Designing an antibody Fv against an OmpA-like domain

A tyrosine in a surface loop sits at the centre of the site on our target, an OmpA-like domain-containing protein from Romboutsia. The binder is an antibody Fv, and both its chains meet this residue. Every structure and binding outcome here is computed rather than measured.

Target sequence: MGKIINQSIASDSYIRIEGHTDSVPMKGYFYKSNWDLSVMRASNVAQILINQAGIKGDKVSATGYGEFRPKADNSTDKGKSLNRRVDILIMNSKFNEVENNKK

Starting design: VH: EVQLVESGGGLVQPGGSLRLSCAASGFTSSSGWMHWVRQAPGKGLEWVASIDLDDGDTYYADSVKGRFTISADTSKNTAYLQMNSLRAEDTAVYYCARNTYGTGMYWGQGTLVTVSS VL: DIQMTQSPSSLSASVGDRVTITCRASQRTRYDDEFAWYQQKPGKAPKLLIYSVSILQSGVPSRFSGSRSGTDFTLTISSLQPEDFATYYCQQPNSGGGSTFGQGTKVEIK

A model of the two together, with the target as the first chain:
């Protein structure tokens, strides 16, 4: 995954890693909310890409969306399983310009 | 330095009661969980009970439901395990453990409970 | 309910060996990301090695690592040291608000 992403990255492209959960409330020992869990999922993937696949850290951002960006129906077990995910997006220079101008 | 100190273990007859205490110190947050985990002689670890310090919710292993009660006094950083209707199979070293969110898990030294006629 | 099958139950290894211990959960859960590994030496309390699947507890040597593939969770010691002879337990928070420990793996010197 990281090797293929590295080969595909244009010089001004950025990688956004997006963590997600299903809609069932998180009652965990180490994570107290779906927000925390989604952020940590994204962070773990980012660290793997940087440390193991050689992706440059200044090209990566990680964010969590909690349960609020489902791609499947949370009312079914299959849908919940599909929502428990990390998405990896390759963003072009237009999107990177917006992110770089935030203060 | 983080420390957990269990107390209250001892010898008790079947059907008796004990109250264990776990005093925590050195934690910078009052949030997270307190746990009781036991280990019978020569056996593995068995989860017993947990309490979520943020909302007071409690959880019990099936083997102890209805007999044991976990509680906490967050102002004293202390957890308790009230053990009633004790049985020989409850004989174990009882460990308390605590975690805060974003950190790992810390364990006490254990206190021995022996249930024997 | 989640059943945890920890394997092997025991192993013998030499200093410098790479050691792997596996816990298999009977199904995936929403708490897979809370998976933890503990070390226990005789007469001592358990000590957390790894939490959240792969995060080392502070003070744990980098020769310890954790990973997951599907329902299999793996603890690896890259180069076994004399102080690593101990029993290792996996743990996962589970359904019903509690947690489940594996039965343990005793690592002995060869």
């Amino acid at each position: 995954m990281g090797k293929i992403i590295n080969q595909s990255i244009a010089s001004d492209s950025y990688i956004r890693i997006e963590g997600h959960t299903d809609s069932v409330p998180m009652k965990g020992y180490f994570y107290k909310s779906n927000w925390d869990l989604s952020v940590m999922r994204a962070s773990n993937v980012a660290q793997i890409l940087i440390n193991q696949a050689g992706i440059k850290g200044d090209k990566v951002s990680a964010t969590g969306y909690g349960e609020f960006r489902p791609k499947a129906d949370n009312s079914t077990d299959k849908g919940k399983s599909l929502n428990r995910r990390v998405d990896i997006l390759i963003m072009n220079s237009k999107f990177n310009e917006v992110e770089n101008n935030k203060k | 330095e983080v420390q957990l100190v269990e107390s209250g273990g001892g010898l008790v007859q079947p059907g008796g009661s004990l109250r264990l205490s776990c005093a925590a110190s050195g934690f910078t947050s009052s949030s997270g969980w307190m746990h009781w985990v036991r280990q019978a002689p020569g056996k593995g670890l068995e989860w017993v009970a947990s309490i979520d310090l943020d909302d007071g919710d409690t959880y019990y292993a099936d083997s102890v439901k209805g007999r044991f009660t976990i509680s906490a006094d967050t102002s004293k950083n202390t957890a308790y395990l009230q053990m009633n209707s004790l049985r020989a199979e409850d004989t174990a070293v009882y460990y308390c453990a605590r975690n805060t969110y974003g950190t790992g898990m810390y364990w006490g030294q254990g206190t021995l409970v022996t249930v024997s006629s | 309910d989640i059943q945890m099958t920890q394997s092997p139950s025991s192993l013998s290894a030499s200093v410098g060996d790479r050691v792997t211990i596996t816990c298999r959960a009977s199904q995936r859960t929403r708490y897979d990301d809370e998976f933890a590994w503990y070390q226990q030496k005789p007469g001592k309390a358990p000590k957390l090695l790894i939490y959240s699947v792969s995060i080392l507890q502070s003070g744990v040597p980098s020769r310890f690592s954790g990973s997951r593939s599907g329902t299999d969770f793996t603890l690896t010691i890259s180069s076994l040291q004399p102080e690593d002879f101990a029993t290792y337990y996996c743990q996962q928070p589970n359904s019903g608000g509690g947690s489940t420990f594996g039965q343990g793996t005793k690592v002995e010197i060869k």

Binder residues carry H: for the heavy chain or L: for the light chain, and target residues have no prefix. Numbering is sequential along each chain, not by an antibody scheme.

The central tyrosine is Tyr29. The antibody's binding loops, or CDRs, surround it and its neighbours: CDR-H2 aspartates form salt bridges with Lys27, while L:Glu34 hydrogen-bonds to the backbone from Tyr29 to Tyr31. On an adjacent helix, Arg41 pairs with L:Asp33.

Trial 1 tests L:S52I + L:S99R, which hurts predicted binding. L:Ser52 in CDR-L2 hydrogen-bonds to Tyr31, and L:Ser99 in CDR-L3 lies against Tyr29. The variant cannot be placed reliably on the target, so its contacts are unknown. Isoleucine lacks the hydroxyl and arginine may crowd Tyr29, but either mutation could be responsible.

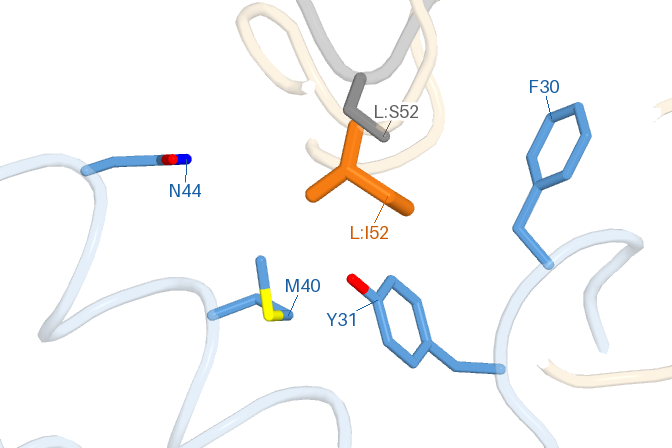
L:S52I near Phe30, Tyr31, Met40 and Asn44, with the old side chain gray, the new one orange and target residues blue. Dashes in these pictures mark polar contacts in a single prediction; some don't hold up in repeat predictions, and the text doesn't count them.

In trial 2, with L:S99V alone, predicted binding suffers. Again no dependable pose emerges. Valine is only modestly larger than serine, which suggests that this spot beside Tyr29 needs a hydroxyl or has little room for branching.

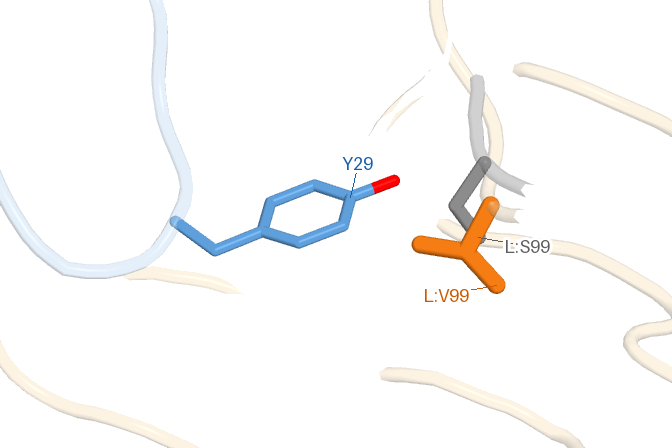
L:S99V beside the target's Tyr29.

In trial 3, L:R30L + L:I55Y keeps predicted binding steady. In CDR-L1, leucine gives up the arginine's hydrogen bonds to the Val24 and Pro25 backbone and rests against Val24 and Met26. In CDR-L2, tyrosine replaces a loosely engaged isoleucine, meeting Met40 and hydrogen-bonding to Asn44 and Gln47. Gains and losses may cancel, and the starting design remains the running best.

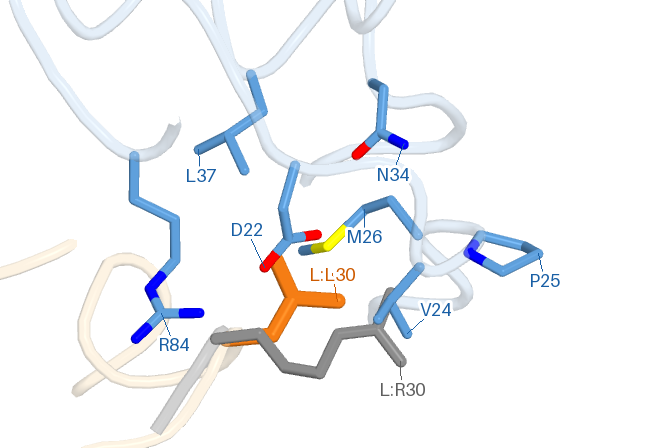
L:R30L among Asp22, Val24, Pro25 and Met26.

For trial 4's L:R30S + L:G98T variant, binding is predicted to improve. L:Ser30 keeps contact with Val24 and trades the backbone hydrogen bonds for bonding to Asp22. L:Thr98, like the glycine before it, only grazes Tyr29. Their neighbours adjust: L:Tyr31 shifts its hydrogen bond from the Lys27 backbone to that of Pro25, and L:Gly97 bonds backbone to backbone with Lys27. Both loops may be better seated, though neither mutation can be credited alone. The pair is carried forward.

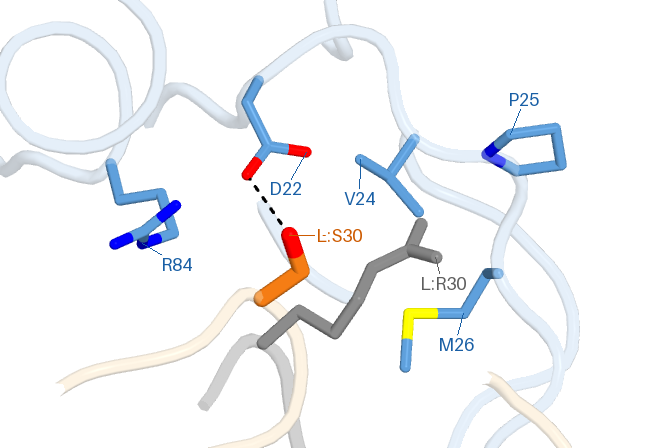
L:R30S with Asp22, Val24, Pro25 and Arg84 nearby.

Trial 5, H:G102H + L:E34Y, is very harmful to predicted binding. H:Gly102 in CDR-H3 only brushes Phe30, whereas L:Glu34 in CDR-L1 grips the target loop's backbone. A carboxylate can accept hydrogen bonds from successive backbone amides in a way tyrosine cannot. That loss is the likelier cause, although the variant has no reliable pose to inspect.

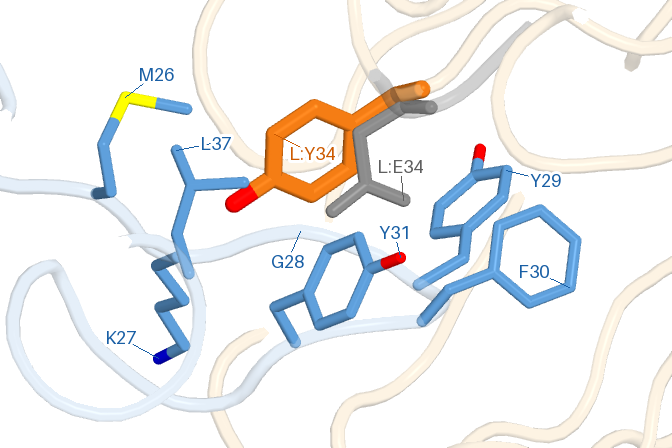
L:E34Y against the target loop from Met26 to Tyr31.

With L:S52R in trial 6, predicted binding comes out about equal to the running best. Arginine stays against Tyr31 but hydrogen-bonds to the Phe30 backbone instead. The heavy chain gains contact with Lys27 and Phe30 while CDR-L1 lets go of Val24 and Pro25. This looks like an even exchange, and the serine stays.

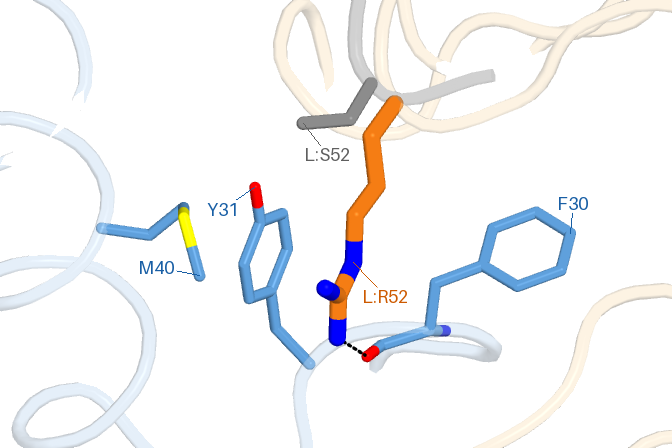
L:S52R beside Phe30, Tyr31 and Met40.

Trial 7 evaluates L:P93V, which helps predicted binding. In the running best this CDR-L3 proline has no consistent target contact, but valine sits against Tyr29. Elsewhere, H:Trp33 meets Gly28, H:Tyr59 meets Lys27 and H:Met105 meets Phe30. A compact hydrophobic side chain plausibly completes the pocket around the tyrosine ring. The mutation is kept.

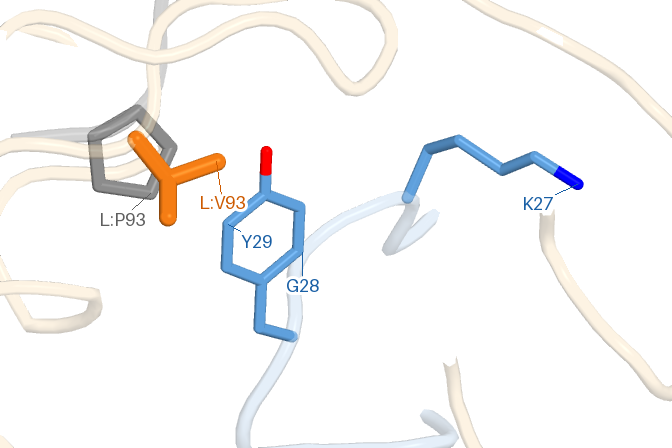
L:P93V facing Lys27, Gly28 and Tyr29.

As for L:S30F + L:G96A in trial 8, predicted binding suffers badly. Phenylalanine still touches Val24 but cannot hydrogen-bond to Asp22. Alanine in CDR-L3 makes fuller contact with Lys27 than glycine does. The cost may come from the lost polar contact, the added bulk or a restricted CDR-L3 backbone.

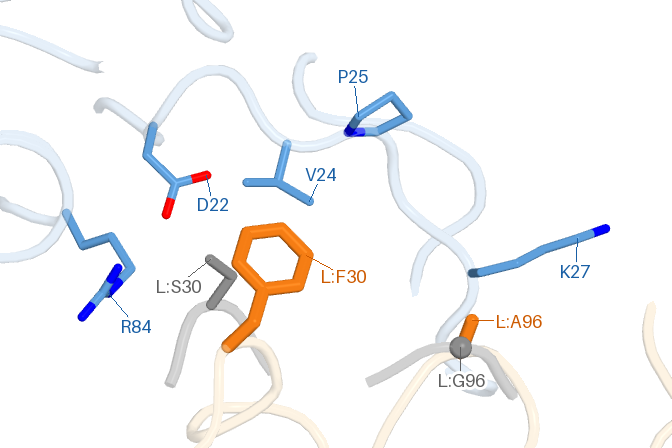
L:S30F + L:G96A with Asp22, Val24, Pro25 and Lys27.

In trial 9, H:Y101F leaves predicted binding level. This CDR-H3 ring still lies along Tyr29, Tyr31 and Lys32, though it no longer meets Phe30. The ring appears to matter more than its hydroxyl, and with nothing gained the tyrosine stays.

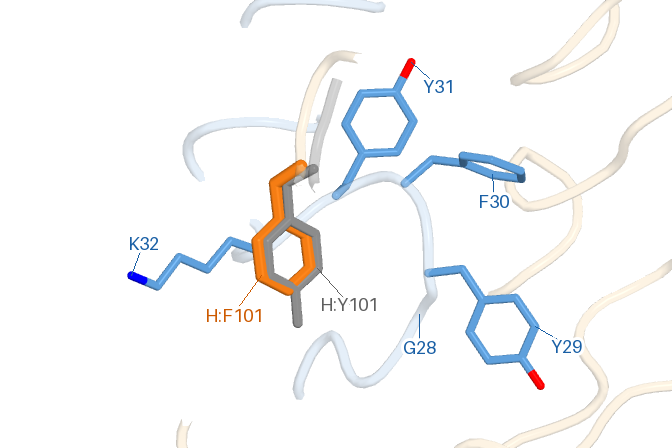
H:Y101F along the stretch from Gly28 to Lys32.

For the H:S31Y + H:N99Q variant of trial 10, binding is expected to persist unchanged. The CDR-H1 serine skims Lys32, and tyrosine there finds no stable partner. In CDR-H3, glutamine exchanges the asparagine's hydrogen bond to the Tyr29 backbone for contact with Tyr29 and Phe30. Losses elsewhere, including L:Gly97's bond to Lys27, may offset any benefit. Neither mutation is kept.

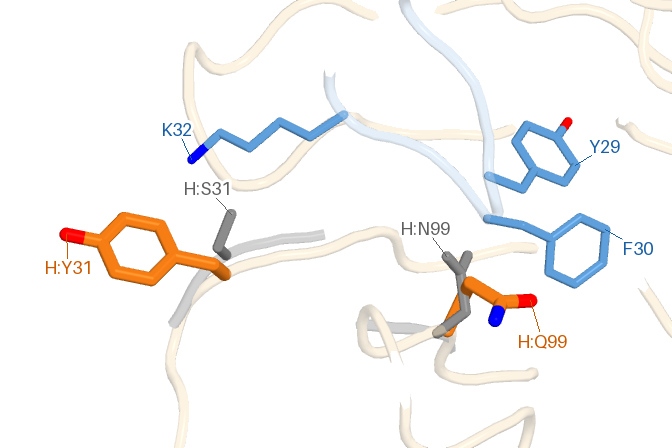
H:S31Y + H:N99Q with Tyr29, Phe30 and Lys32.

Trial 11, L:Y31W + L:F35I, does great harm to modelled binding. L:Tyr31 in CDR-L1 lies along Val24, Met26, Lys27 and Gly28 and hydrogen-bonds to the Pro25 and Lys27 backbone. Tryptophan retains only the Met26 contact. Isoleucine loses L:Phe35's faint contact with Phe30 and might also disturb the binder's own packing.

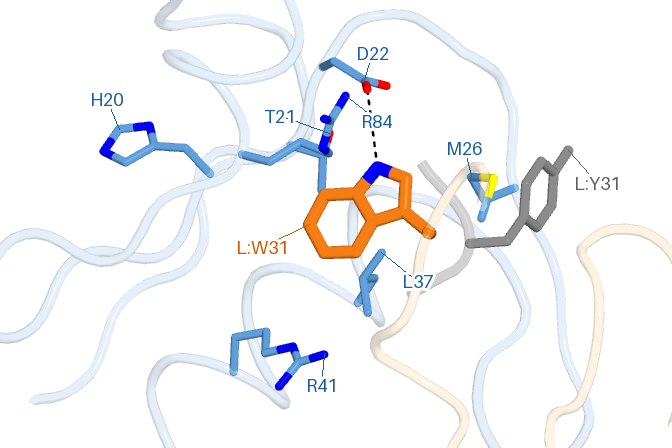
L:Y31W with Asp22, Met26, Leu37, Arg41 and Arg84.

With H:D52W + L:S30D in trial 12, predicted binding comes out far weaker than for the running best. No trustworthy pose results, but chemistry suggests problems at both positions. Tryptophan in CDR-H2 cannot keep H:Asp52's salt bridge to Lys27, and aspartate puts a negative charge where L:Ser30 bonds to the likewise negative Asp22.

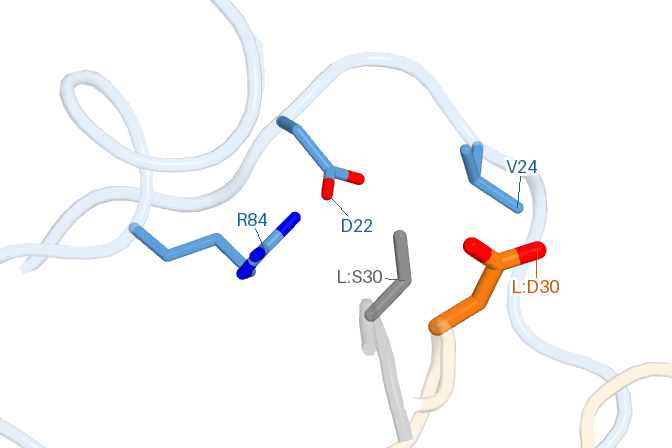
L:S30D laid onto the earlier design's pose, near Asp22, Val24 and Arg84.

Trial 13 tests H:D52H + H:G102L, which helps computed binding. Histidine stays against Lys27 without the salt bridge, while H:Tyr59 gains a hydrogen bond to that lysine. Leucine makes no lasting target contact, and the glycine's backbone bond to Phe30 disappears as H:Met105 moves from Phe30 to Tyr29. H:Asp55 and H:Asp57 may suffice to balance the lysine's charge, but the contacts do not clearly explain the gain. Both mutations join the running best.

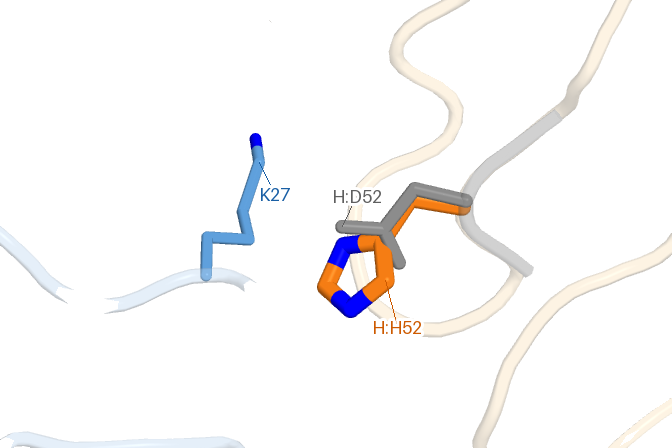
H:D52H beside the target's Lys27.

In trial 14, with L:S30R + L:Y31F, predicted binding suffers severely. The restored arginine touches Val24 without bonding to Asp22. Phenylalanine keeps Met26 but loses the tyrosine's contact with Lys27 and its hydrogen bonds to the Pro25 and Lys27 backbone. CDR-L1 seems to rely on at least one of the hydroxyls removed.

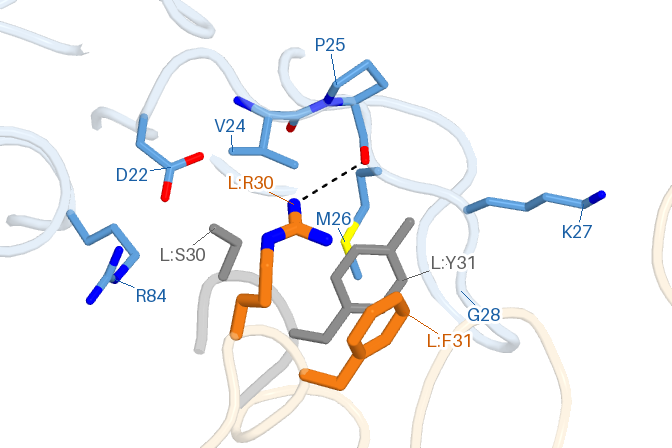
L:S30R + L:Y31F with Asp22 and the loop from Val24 to Gly28.

In trial 15, H:N99M + L:F35W lowers predicted binding. Methionine touches Tyr29 and Phe30 in place of the hydrogen bond to the backbone, while tryptophan, like phenylalanine, hardly reaches Phe30. Glutamine makes the same trade in trial 10 without net harm, so the lost bond is probably not the whole story. Here H:Tyr101 and H:Met105 also lose Tyr29, perhaps through crowding by either mutation.

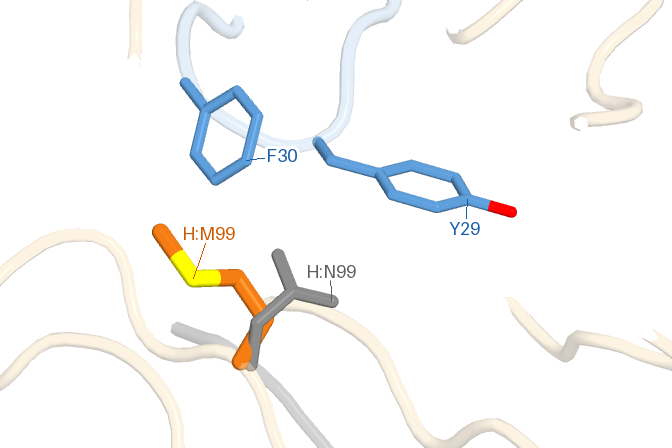
H:N99M next to Tyr29 and Phe30.

For trial 16's L:Y31W + L:Q91I variant, binding is predicted to deteriorate. This time tryptophan keeps contact with Met26 and Lys27 and bonds to Pro25, but misses the Lys27 backbone. The CDR-L3 isoleucine loses the glutamine's glancing contact with Tyr29, and L:Glu34 parts from Met26. The better-preserved fit may explain why the drop is smaller than in trial 11.

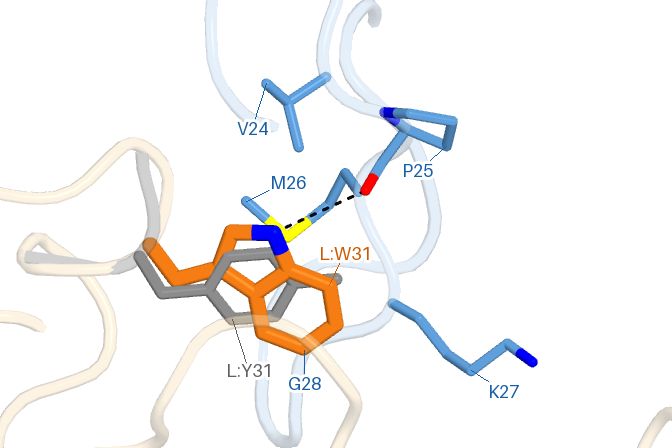
L:Y31W along the loop from Val24 to Gly28.

Trial 17, H:N99D, is inconsequential for predicted binding. Aspartate rests against Tyr29 without bonding to its backbone. H:Trp33 loses its packing against Gly28, H:Tyr101 leaves Tyr29, and L:Ser99 no longer hydrogen-bonds to it. The contacts do not explain why these losses cost so little. The asparagine stays.

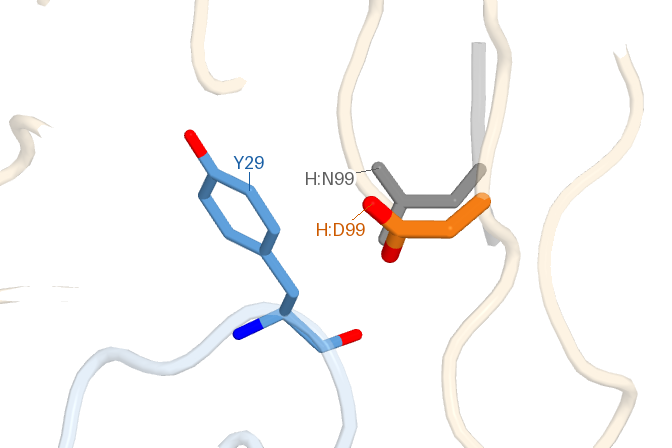
H:N99D beside the target's Tyr29.

The overall best is the design from trial 13, carrying H:D52H + H:G102L + L:R30S + L:P93V + L:G98T. It is predicted to bind far better than the starting design, and its interface is modelled with confidence.

Final design: VH: EVQLVESGGGLVQPGGSLRLSCAASGFTSSSGWMHWVRQAPGKGLEWVASIHLDDGDTYYADSVKGRFTISADTSKNTAYLQMNSLRAEDTAVYYCARNTYLTGMYWGQGTLVTVSS VL: DIQMTQSPSSLSASVGDRVTITCRASQRTSYDDEFAWYQQKPGKAPKLLIYSVSILQSGVPSRFSGSRSGTDFTLTISSLQPEDFATYYCQQVNSGGTSTFGQGTKVEIK

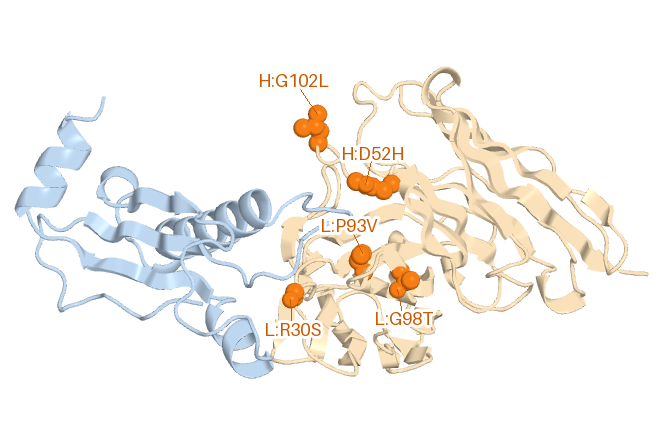
The whole final complex, with the target pale blue, the binder pale orange and side chains that differ from the start as orange spheres.

The predictions favor a binder that encloses Tyr29 and hydrogen-bonds to the backbone of its loop. H:Trp33, H:His35 and H:Met105 line the pocket, together with an aromatic ring at H:101, where tyrosine and phenylalanine serve equally. Valine at L:93 is the only gain traced to a single mutation, while L:99 fares better with serine than with valine. The backbone is held by L:Glu34 and L:Tyr31, and every variant replacing either is predicted to bind worse, though each carries a second mutation.

Around that core, the predictions favor a small hydrogen-bond donor at L:30 facing Asp22. Aspartates at H:55 and H:57 pair with Lys27, and L:Asp33 with Arg41, although no trial tests them. Histidine is accepted at H:52, and there is latitude at L:52 for arginine and at H:99 for glutamine or aspartate. The changes to avoid, judged mostly from paired mutations, are an acid or an aromatic ring at L:30, larger side chains at L:99, and any exchange of CDR-L1's hydrogen bonds to the target backbone for aromatic bulk.